User: The target is a DUF2524 domain-containing protein.

Target sequence: MGGQLLVELNDLRIAEKELTQLLARLQADEQEARALYSRLNDWKGQSADHTRQQIEEFFAGLSRRIQSIEQQKKSLLQYIEFMIQTDQER

Starting antibody Fv: VH: QVQLQQSGAELAKPGASVNLSCKASGYTFTDHAMHWVKQRPGQGLEWIGYINPFFGTISYNQQFKDKATLTADKSSSTAYMQLSRLTYEDSSVYYCARAEGPSLTPESAMGVWGTGTTVTVSS VL: DVLMTQIPLSLPVSLGDQASISCRSSQNLVDEYGLTFLEWYLQKPGQSPKLLIYKVDDRFSGVPDRFSGSGSGTDFTLKISRVEAEDLGVYYCFQATHRPLTFGSGTKLEIK

Here is the predicted structure of the unmutated complex.
């Protein structure tokens, strides 16, 4: 009982740590990409306007995926706390 | 220290236009969208729209599309809202509010608010 | 447009009471990514609104832990575990899942 719970908690904490690292990398990449795409502000014309719209749609989607991962991480932390609390009540 | 400084009160006649400003400081202006919110005296809040100062793209509440024009000036870190063809229904306090998330996402919460600009439309 | 209905419209309390404010949306606020952009704001008399809660249950920086949000889909609740004088004012729910973004009608928290 205790040994299997400890293995499961360890695996869950590793998963939480990996999600935290993934979030940090994605957020840094998003910031770097925004800096690179800022060079397009001086580019003019119909092709430039179309490209800027596509970039905006890409970042909107990326931001929602990042937030979904943040929500999954939050859910995982809540589950870890639930498992710890259930073990302590025994 | 993130701050939004809004322009002073406006007194205008019906049919006129006013230009409201919201000067941002304490952060990178192009990293956060700027929302505009209306509040009639003693009434609730209405979302007008936001501007993404990164590319200057705008999302309007359709009810305000012919009333409000949103712009941003990156060089002065200032967002603007022009209200046109003013009527008595436009008498309100108008807030600017900064989104907390990246400027390219409209879903982020409004974590920093200006103090509001009162517009009074009177004959 | 998504209609945001708040109940009650006025909530008289004594200091130290628990307060509970309900917000119901006319549409499901869960988006295609599984995110729910439901927020709570407090406007104290003579002040600008202030963000309390975002994404249903995340407290904004500096918001006391006596404030908590809950709910899903179309039904959401803000709870204040022990009301303090600084908590008085009008509470608004707000949805940012669907365009146009919409506020609830407001709930005035006031002393009995």

Every structure and binding effect discussed here is computed, not measured.

Numbering is sequential along each chain, with H: for heavy, L: for light and no prefix for the target. What do H:E107G and L:L35F do together?

Model: H:E107, in CDR-H3, forms a salt bridge with R64, while L:L35, in CDR-L1, rests against R64, Q67 and S68. The mutant underperforms in silico, so the starting design remains the parent. Its pose is too uncertain to read contacts from. Losing the charge or fitting in a bulky ring could each be responsible.

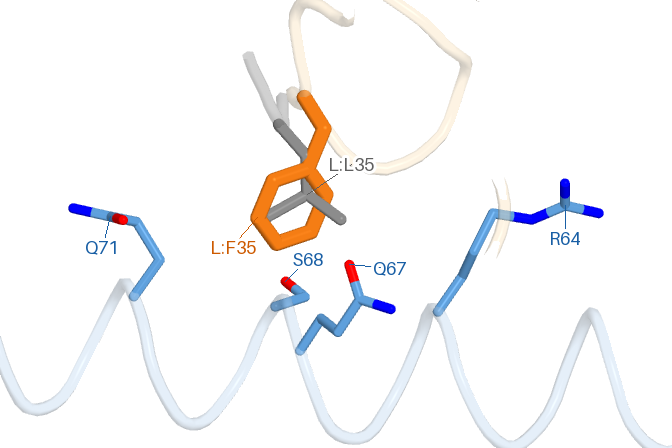
L:L35F is shown with R64, Q67, S68 and Q71, with the old side chain gray, the new one orange and target residues blue. In every panel, a dashed line is a polar contact in that particular model; the description keeps to bonds found in a majority of the models.

User: What about L:L35H alone?

Model: This replaces the same leucine lying against R64, Q67 and S68. The predicted effect is strongly negative, and the parent stays. No reliable pose emerges, but a polar, flat ring may suit this stretch of helix poorly compared with a branched aliphatic side chain.

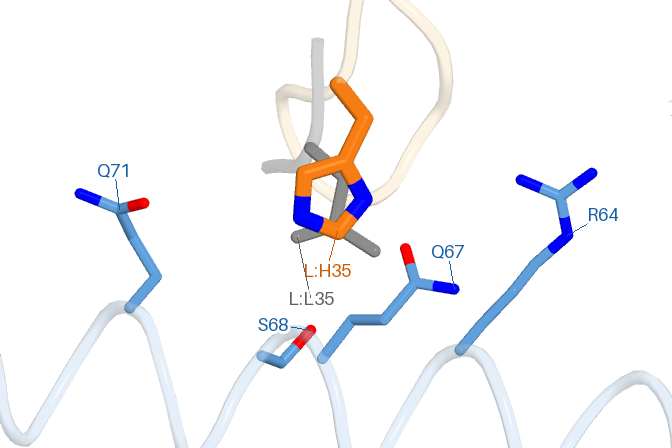
L:L35H is shown beside R64, Q67, S68 and Q71.

User: How does L:E32H fare?

Model: L:E32, in CDR-L1, only grazes R64. The prediction is essentially unchanged, and the mutation is not kept. The histidine makes no lasting target contact, while neighboring L:D31 gains a salt bridge to R64. The glutamate seems dispensable, perhaps because another acid is close at hand.

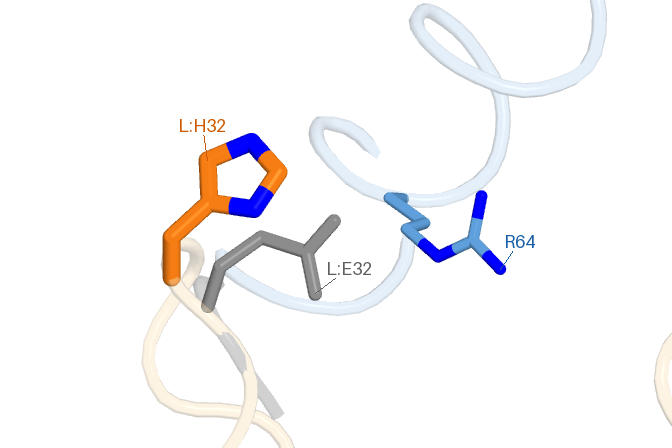
L:E32H is shown near R64.

User: And H:T105S with L:Y33F?

Model: H:T105, in CDR-H3, touches S63. L:Y33, in CDR-L1, lies against R64 and R65 and has a backbone hydrogen bond with S68. The mutant comes out level in the prediction, so the parent stays. The serine hydrogen-bonds to S63, the phenylalanine keeps the tyrosine's contacts, and L:D31 again pairs with R64. This suggests the tyrosine hydroxyl contributes little.

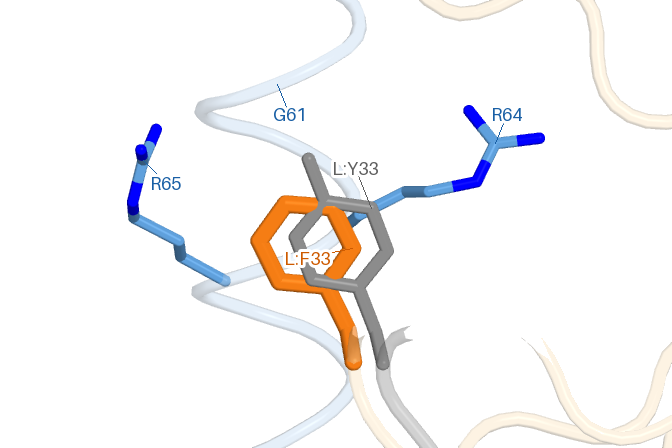
L:Y33F is shown with G61, R64 and R65.

User: What happens with H:S103P and H:L104S?

Model: Both sit in CDR-H3, where H:S103 has no stable target contact and H:L104 leans on R34, E56 and F59. The pair is predicted to boost binding, and this mutant becomes the parent. The proline meets R34, and the new serine hydrogen-bonds to E56 while still touching F59. Elsewhere, H:F55 reaches F59, H:E107 nestles against R64, and L:D31 forms a salt bridge with R64. Proline may steady the loop, and serine may suit the charged surroundings better than leucine, but their contributions cannot be separated.

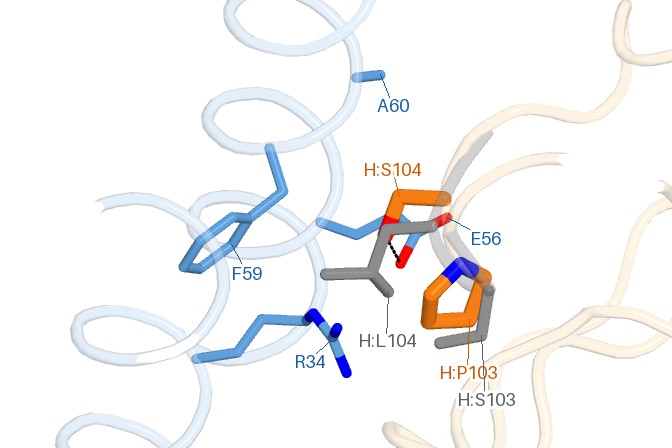
H:L104S and H:S103P are shown with R34, E56, F59 and A60.

User: What do H:F54L and L:L35F do?

Model: H:F54, in CDR-H2, contacts R34 and S38 and has a backbone hydrogen bond with N41. L:L35 still lies on R64, Q67 and S68. This mutant comes out far behind in the prediction and is dropped. It cannot be placed on the target with confidence. A ring at L:35 is again a suspect, though losing the ring at H:54 may also matter.

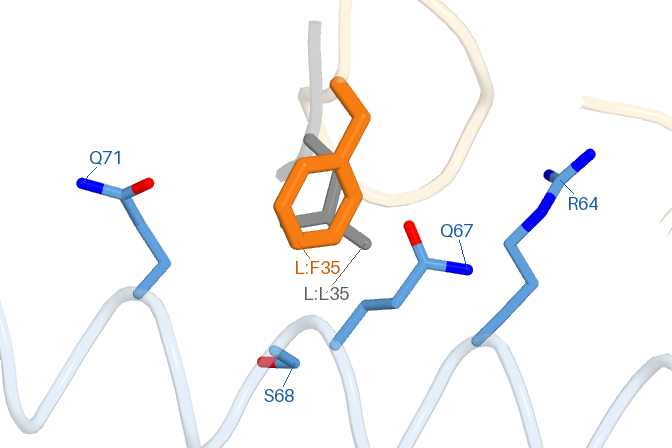
L:L35F is shown against R64, Q67, S68 and Q71.

User: What about H:G56D?

Model: H:G56, in CDR-H2, has no persistent contact with the target. The mutant outperforms the parent in silico and replaces it. The aspartate fits against Q46 and R52, with a hydrogen bond to Q46 and a backbone hydrogen bond with R52. H:F55 and H:T57 also gain contacts with R52, and H:S104 bonds to E30. In exchange, the salt bridge from H:D31 to R34 goes, as does some CDR-H3 packing against S63 and R64. The benefit probably comes from anchoring CDR-H2 where glycine offers no side chain.

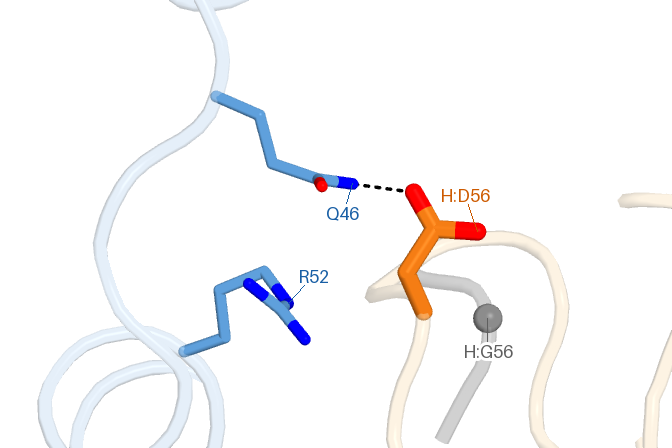
H:G56D is shown with Q46 and R52.

User: How do L:D31Y and L:D58Y fare together?

Model: L:D31, in CDR-L1, forms a salt bridge with R64, and L:D58, in CDR-L2, forms one with K74. The predicted effect is neutral, and neither mutation is kept. Each tyrosine lies against the aspartate's former partner. H:Y50 gains a hydrogen bond to E56, while H:F55 loses its backbone bond with R52. New contacts may offset the lost ones, so these salt bridges look replaceable.

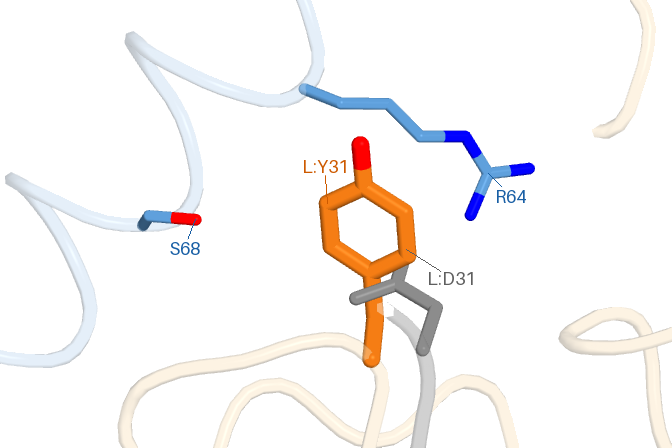
L:D31Y is shown beside R64 and S68.

User: And L:D58N alone?

Model: This removes the charge that pairs L:D58 with K74. Predicted binding holds steady, and the parent stays. The asparagine hydrogen-bonds to K74 instead, which may suffice because L:D57 also offers that lysine an acid.

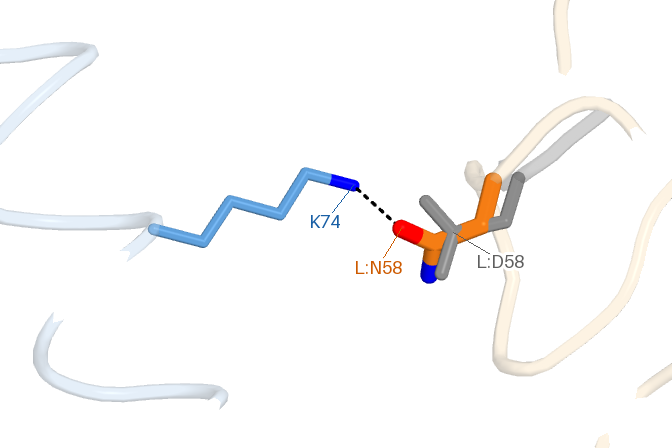
L:D58N is shown with K74.

User: What happens with H:F55M and L:G34S?

Model: H:F55, in CDR-H2, sits among R34, Y37, I55, E56 and F59, with a backbone hydrogen bond to R52. L:G34, in CDR-L1, has no regular target partner. The pair is predicted to diminish binding and is dropped. Methionine touches Y37, R52 and I55 but misses R34, E56 and F59, and H:D56 loses its bonds to Q46 and R52. The serine finds no partner either. Losing the broad aromatic surface is the likelier cause, although an effect of serine on loop shape is possible.

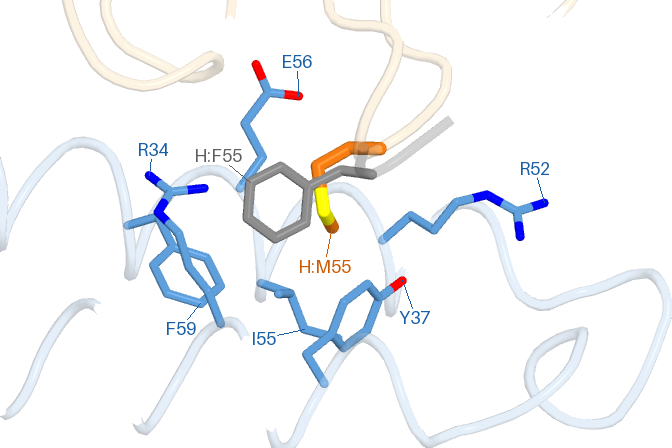
H:F55M is shown among R34, Y37, R52, I55, E56 and F59.

User: What do H:P102N and H:T105D do?

Model: In the parent's CDR-H3, H:P102 just brushes R34, and H:T105 skims S63 and Q67. The predicted effect is positive, making this mutant the new parent. The asparagine settles against R34, and the aspartate hydrogen-bonds to Q67. H:S104 gains a hydrogen bond to R34 and H:Y50 one to E56, while L:F37 leaves Q67. Turning marginal contacts into firmer ones with polar side chains plausibly helps, but neither mutation can be credited alone.

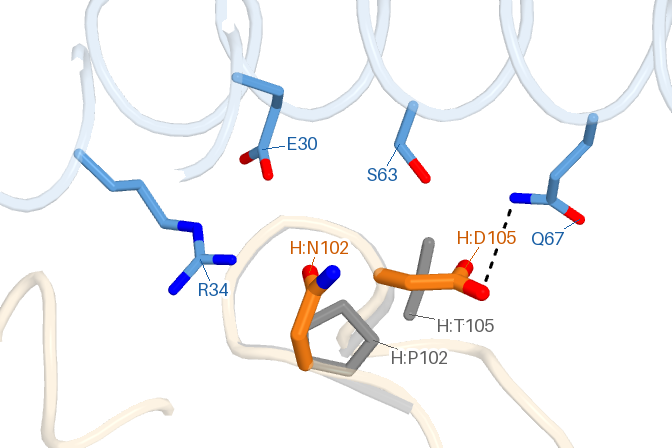
H:T105D and H:P102N are shown with E30, R34, S63 and Q67.

User: How about H:F55L with H:S104L?

Model: H:F55 covers the patch around Y37, I55 and F59, while H:S104 hydrogen-bonds to E30 and R34 and touches F59. The mutant underperforms badly in silico, and the parent stays. H:L55 keeps Y37, E56 and F59 but loses R34 and I55. H:L104 touches the serine's partners without hydrogen-bonding to them. H:D56 also loses its bonds to Q46 and R52. Poorer filling of the patch and lost polar bonds may both contribute, despite a restored salt bridge from H:D31 to R34.

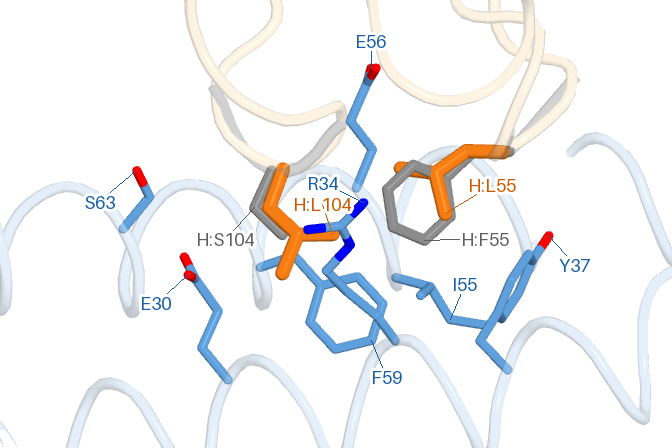
H:F55L and H:S104L are shown with E30, R34, Y37, I55, E56, F59 and S63.

User: What about H:N102K and L:L35W?

Model: H:N102 rests on R34, and L:L35 on R64, Q67 and S68. These mutations are predicted to diminish binding sharply and are not kept. The lysine puts a positive charge near R34. The tryptophan contacts Q67 and Q71, giving up R64 and S68, and H:D56 loses Q46. Charge repulsion and an oversized ring are both plausible causes.

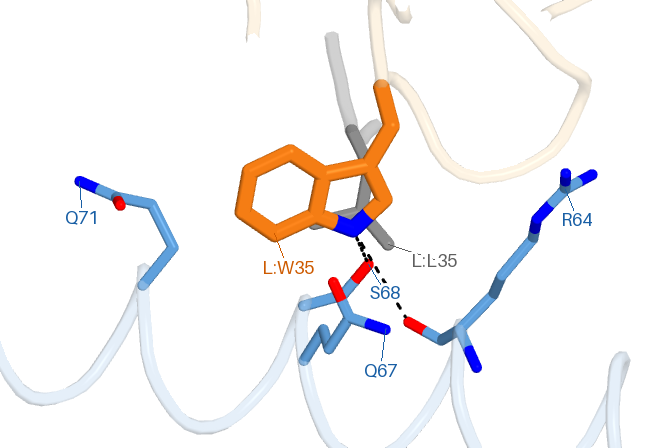
L:L35W is shown with R64, Q67, S68 and Q71.

User: How do H:D56G and H:S104L fare?

Model: Both restore starting residues, replacing the aspartate that holds Q46 and R52 and the serine bonded to E30 and R34. In the prediction, the mutant comes out far behind the parent, which stays. Glycine makes no sustained contact, and leucine touches E30, R34 and F59 without the hydrogen bonds. H:N102 picks up a bond to E30, apparently too little to make up for the lost polar anchors.

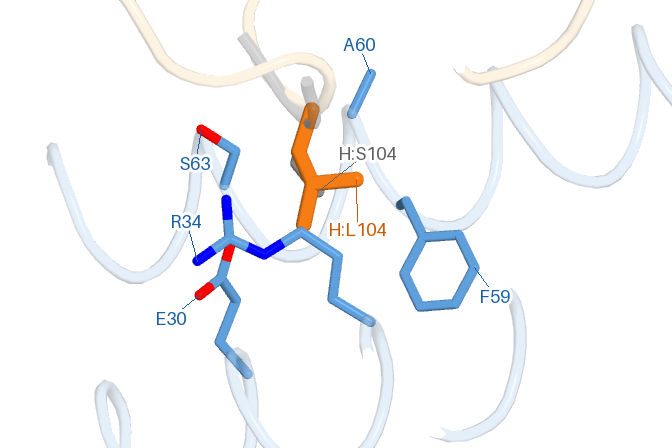
H:S104L is shown with E30, R34, F59, A60 and S63.

User: And H:D56N?

Model: H:D56 lies against Q46 and R52, with a hydrogen bond to the first and a backbone bond with the second. The mutant roughly matches the parent in silico and is not adopted. Asparagine reproduces all those contacts, suggesting that shape and hydrogen bonding matter more here than negative charge.

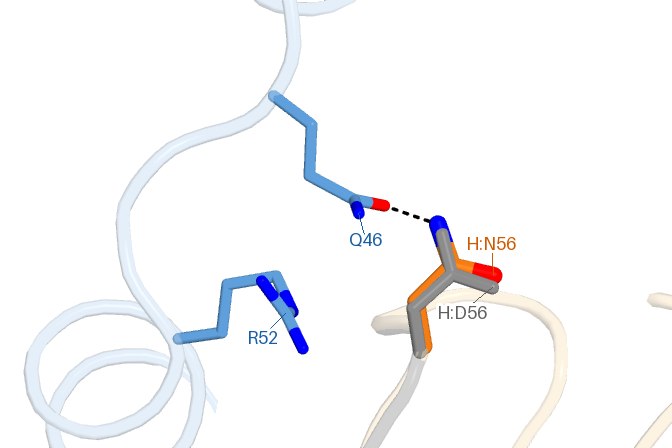
H:D56N is shown beside Q46 and R52.

User: What do H:D56G and H:D105Y do together?

Model: H:D56 engages Q46 and R52, and H:D105 hydrogen-bonds to Q67. The predicted effect is strongly negative, so the parent is retained. Tyrosine keeps a bond to Q67 and adds packing against S63 and Q67. Glycine, however, loses the aspartate's contacts, H:F55 loses its bond with R52, and H:Y50 leaves E56. That points toward a loosened CDR-H2, though a cost from the tyrosine's bulk cannot be excluded.

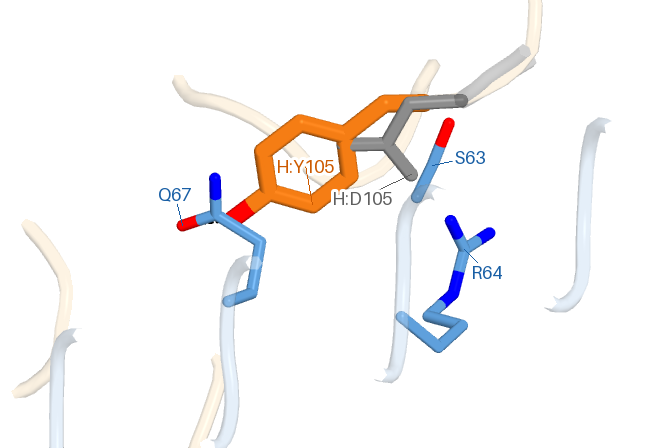
H:D105Y is shown with S63, R64 and Q67.

User: What happens with L:L35I?

Model: L:L35 sits against R64, Q67 and S68. Predicted binding is about the same, and the parent stays. Isoleucine touches the same residues, consistent with a site that accepts aliphatic side chains of this size more readily than rings.

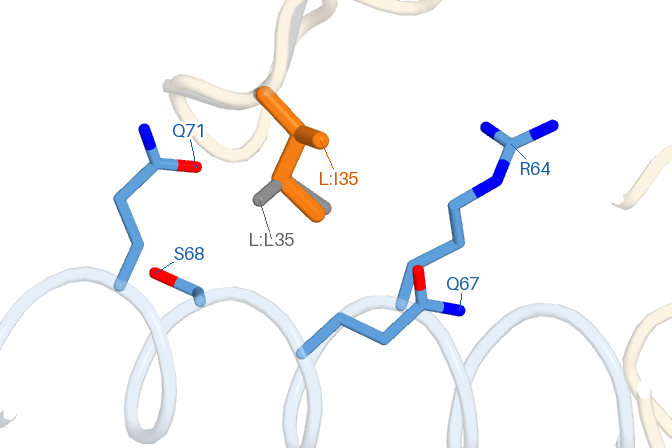
L:L35I is shown beside R64, Q67, S68 and Q71.

User: Which design is best overall, and what does this target want from a binder?

Model: The best carries H:G56D, H:P102N, H:S103P, H:L104S and H:T105D, with the light chain unchanged. It comes out far ahead of the start in the prediction, and its interface is modelled with confidence.

Final sequence: VH: QVQLQQSGAELAKPGASVNLSCKASGYTFTDHAMHWVKQRPGQGLEWIGYINPFFDTISYNQQFKDKATLTADKSSSTAYMQLSRLTYEDSSVYYCARAEGNPSDPESAMGVWGTGTTVTVSS VL: DVLMTQIPLSLPVSLGDQASISCRSSQNLVDEYGLTFLEWYLQKPGQSPKLLIYKVDDRFSGVPDRFSGSGSGTDFTLKISRVEAEDLGVYYCFQATHRPLTFGSGTKLEIK

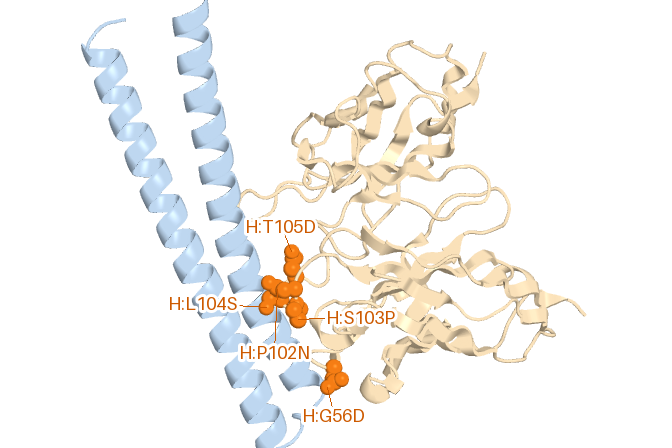
The whole final complex is shown with the target pale blue, the binder pale orange and side chains that differ from the start as orange spheres.

The predictions favor an aromatic anchor surrounded by compact polar residues on this mostly helical surface. In CDR-H2, that means phenylalanine at H:55 against Y37, I55 and F59, and aspartate or asparagine at H:56 for Q46 and R52. H:F54 covers R34 and S38, while H:Y50, H:N52 and H:T57 hydrogen-bond to E56. In CDR-H3, they favor H:N102 and H:P103 against R34, H:S104 bonding to E30 and R34, and H:D105 bonding to Q67, although the evidence for these comes from paired mutations.

On the light chain, the predictions favor leucine or isoleucine at L:35 against R64, Q67 and S68. They accept tyrosine or phenylalanine at L:33, and L:58 needs no charge while L:D57 is there to pair with K74.

They argue against rings at L:35, most directly histidine. On the evidence of paired mutations, they also disfavor methionine or leucine at H:55, leucine at H:104 and a positive charge at H:102 beside R34. At H:56 they disfavor glycine, which leaves Q46 without its hydrogen-bonding partner.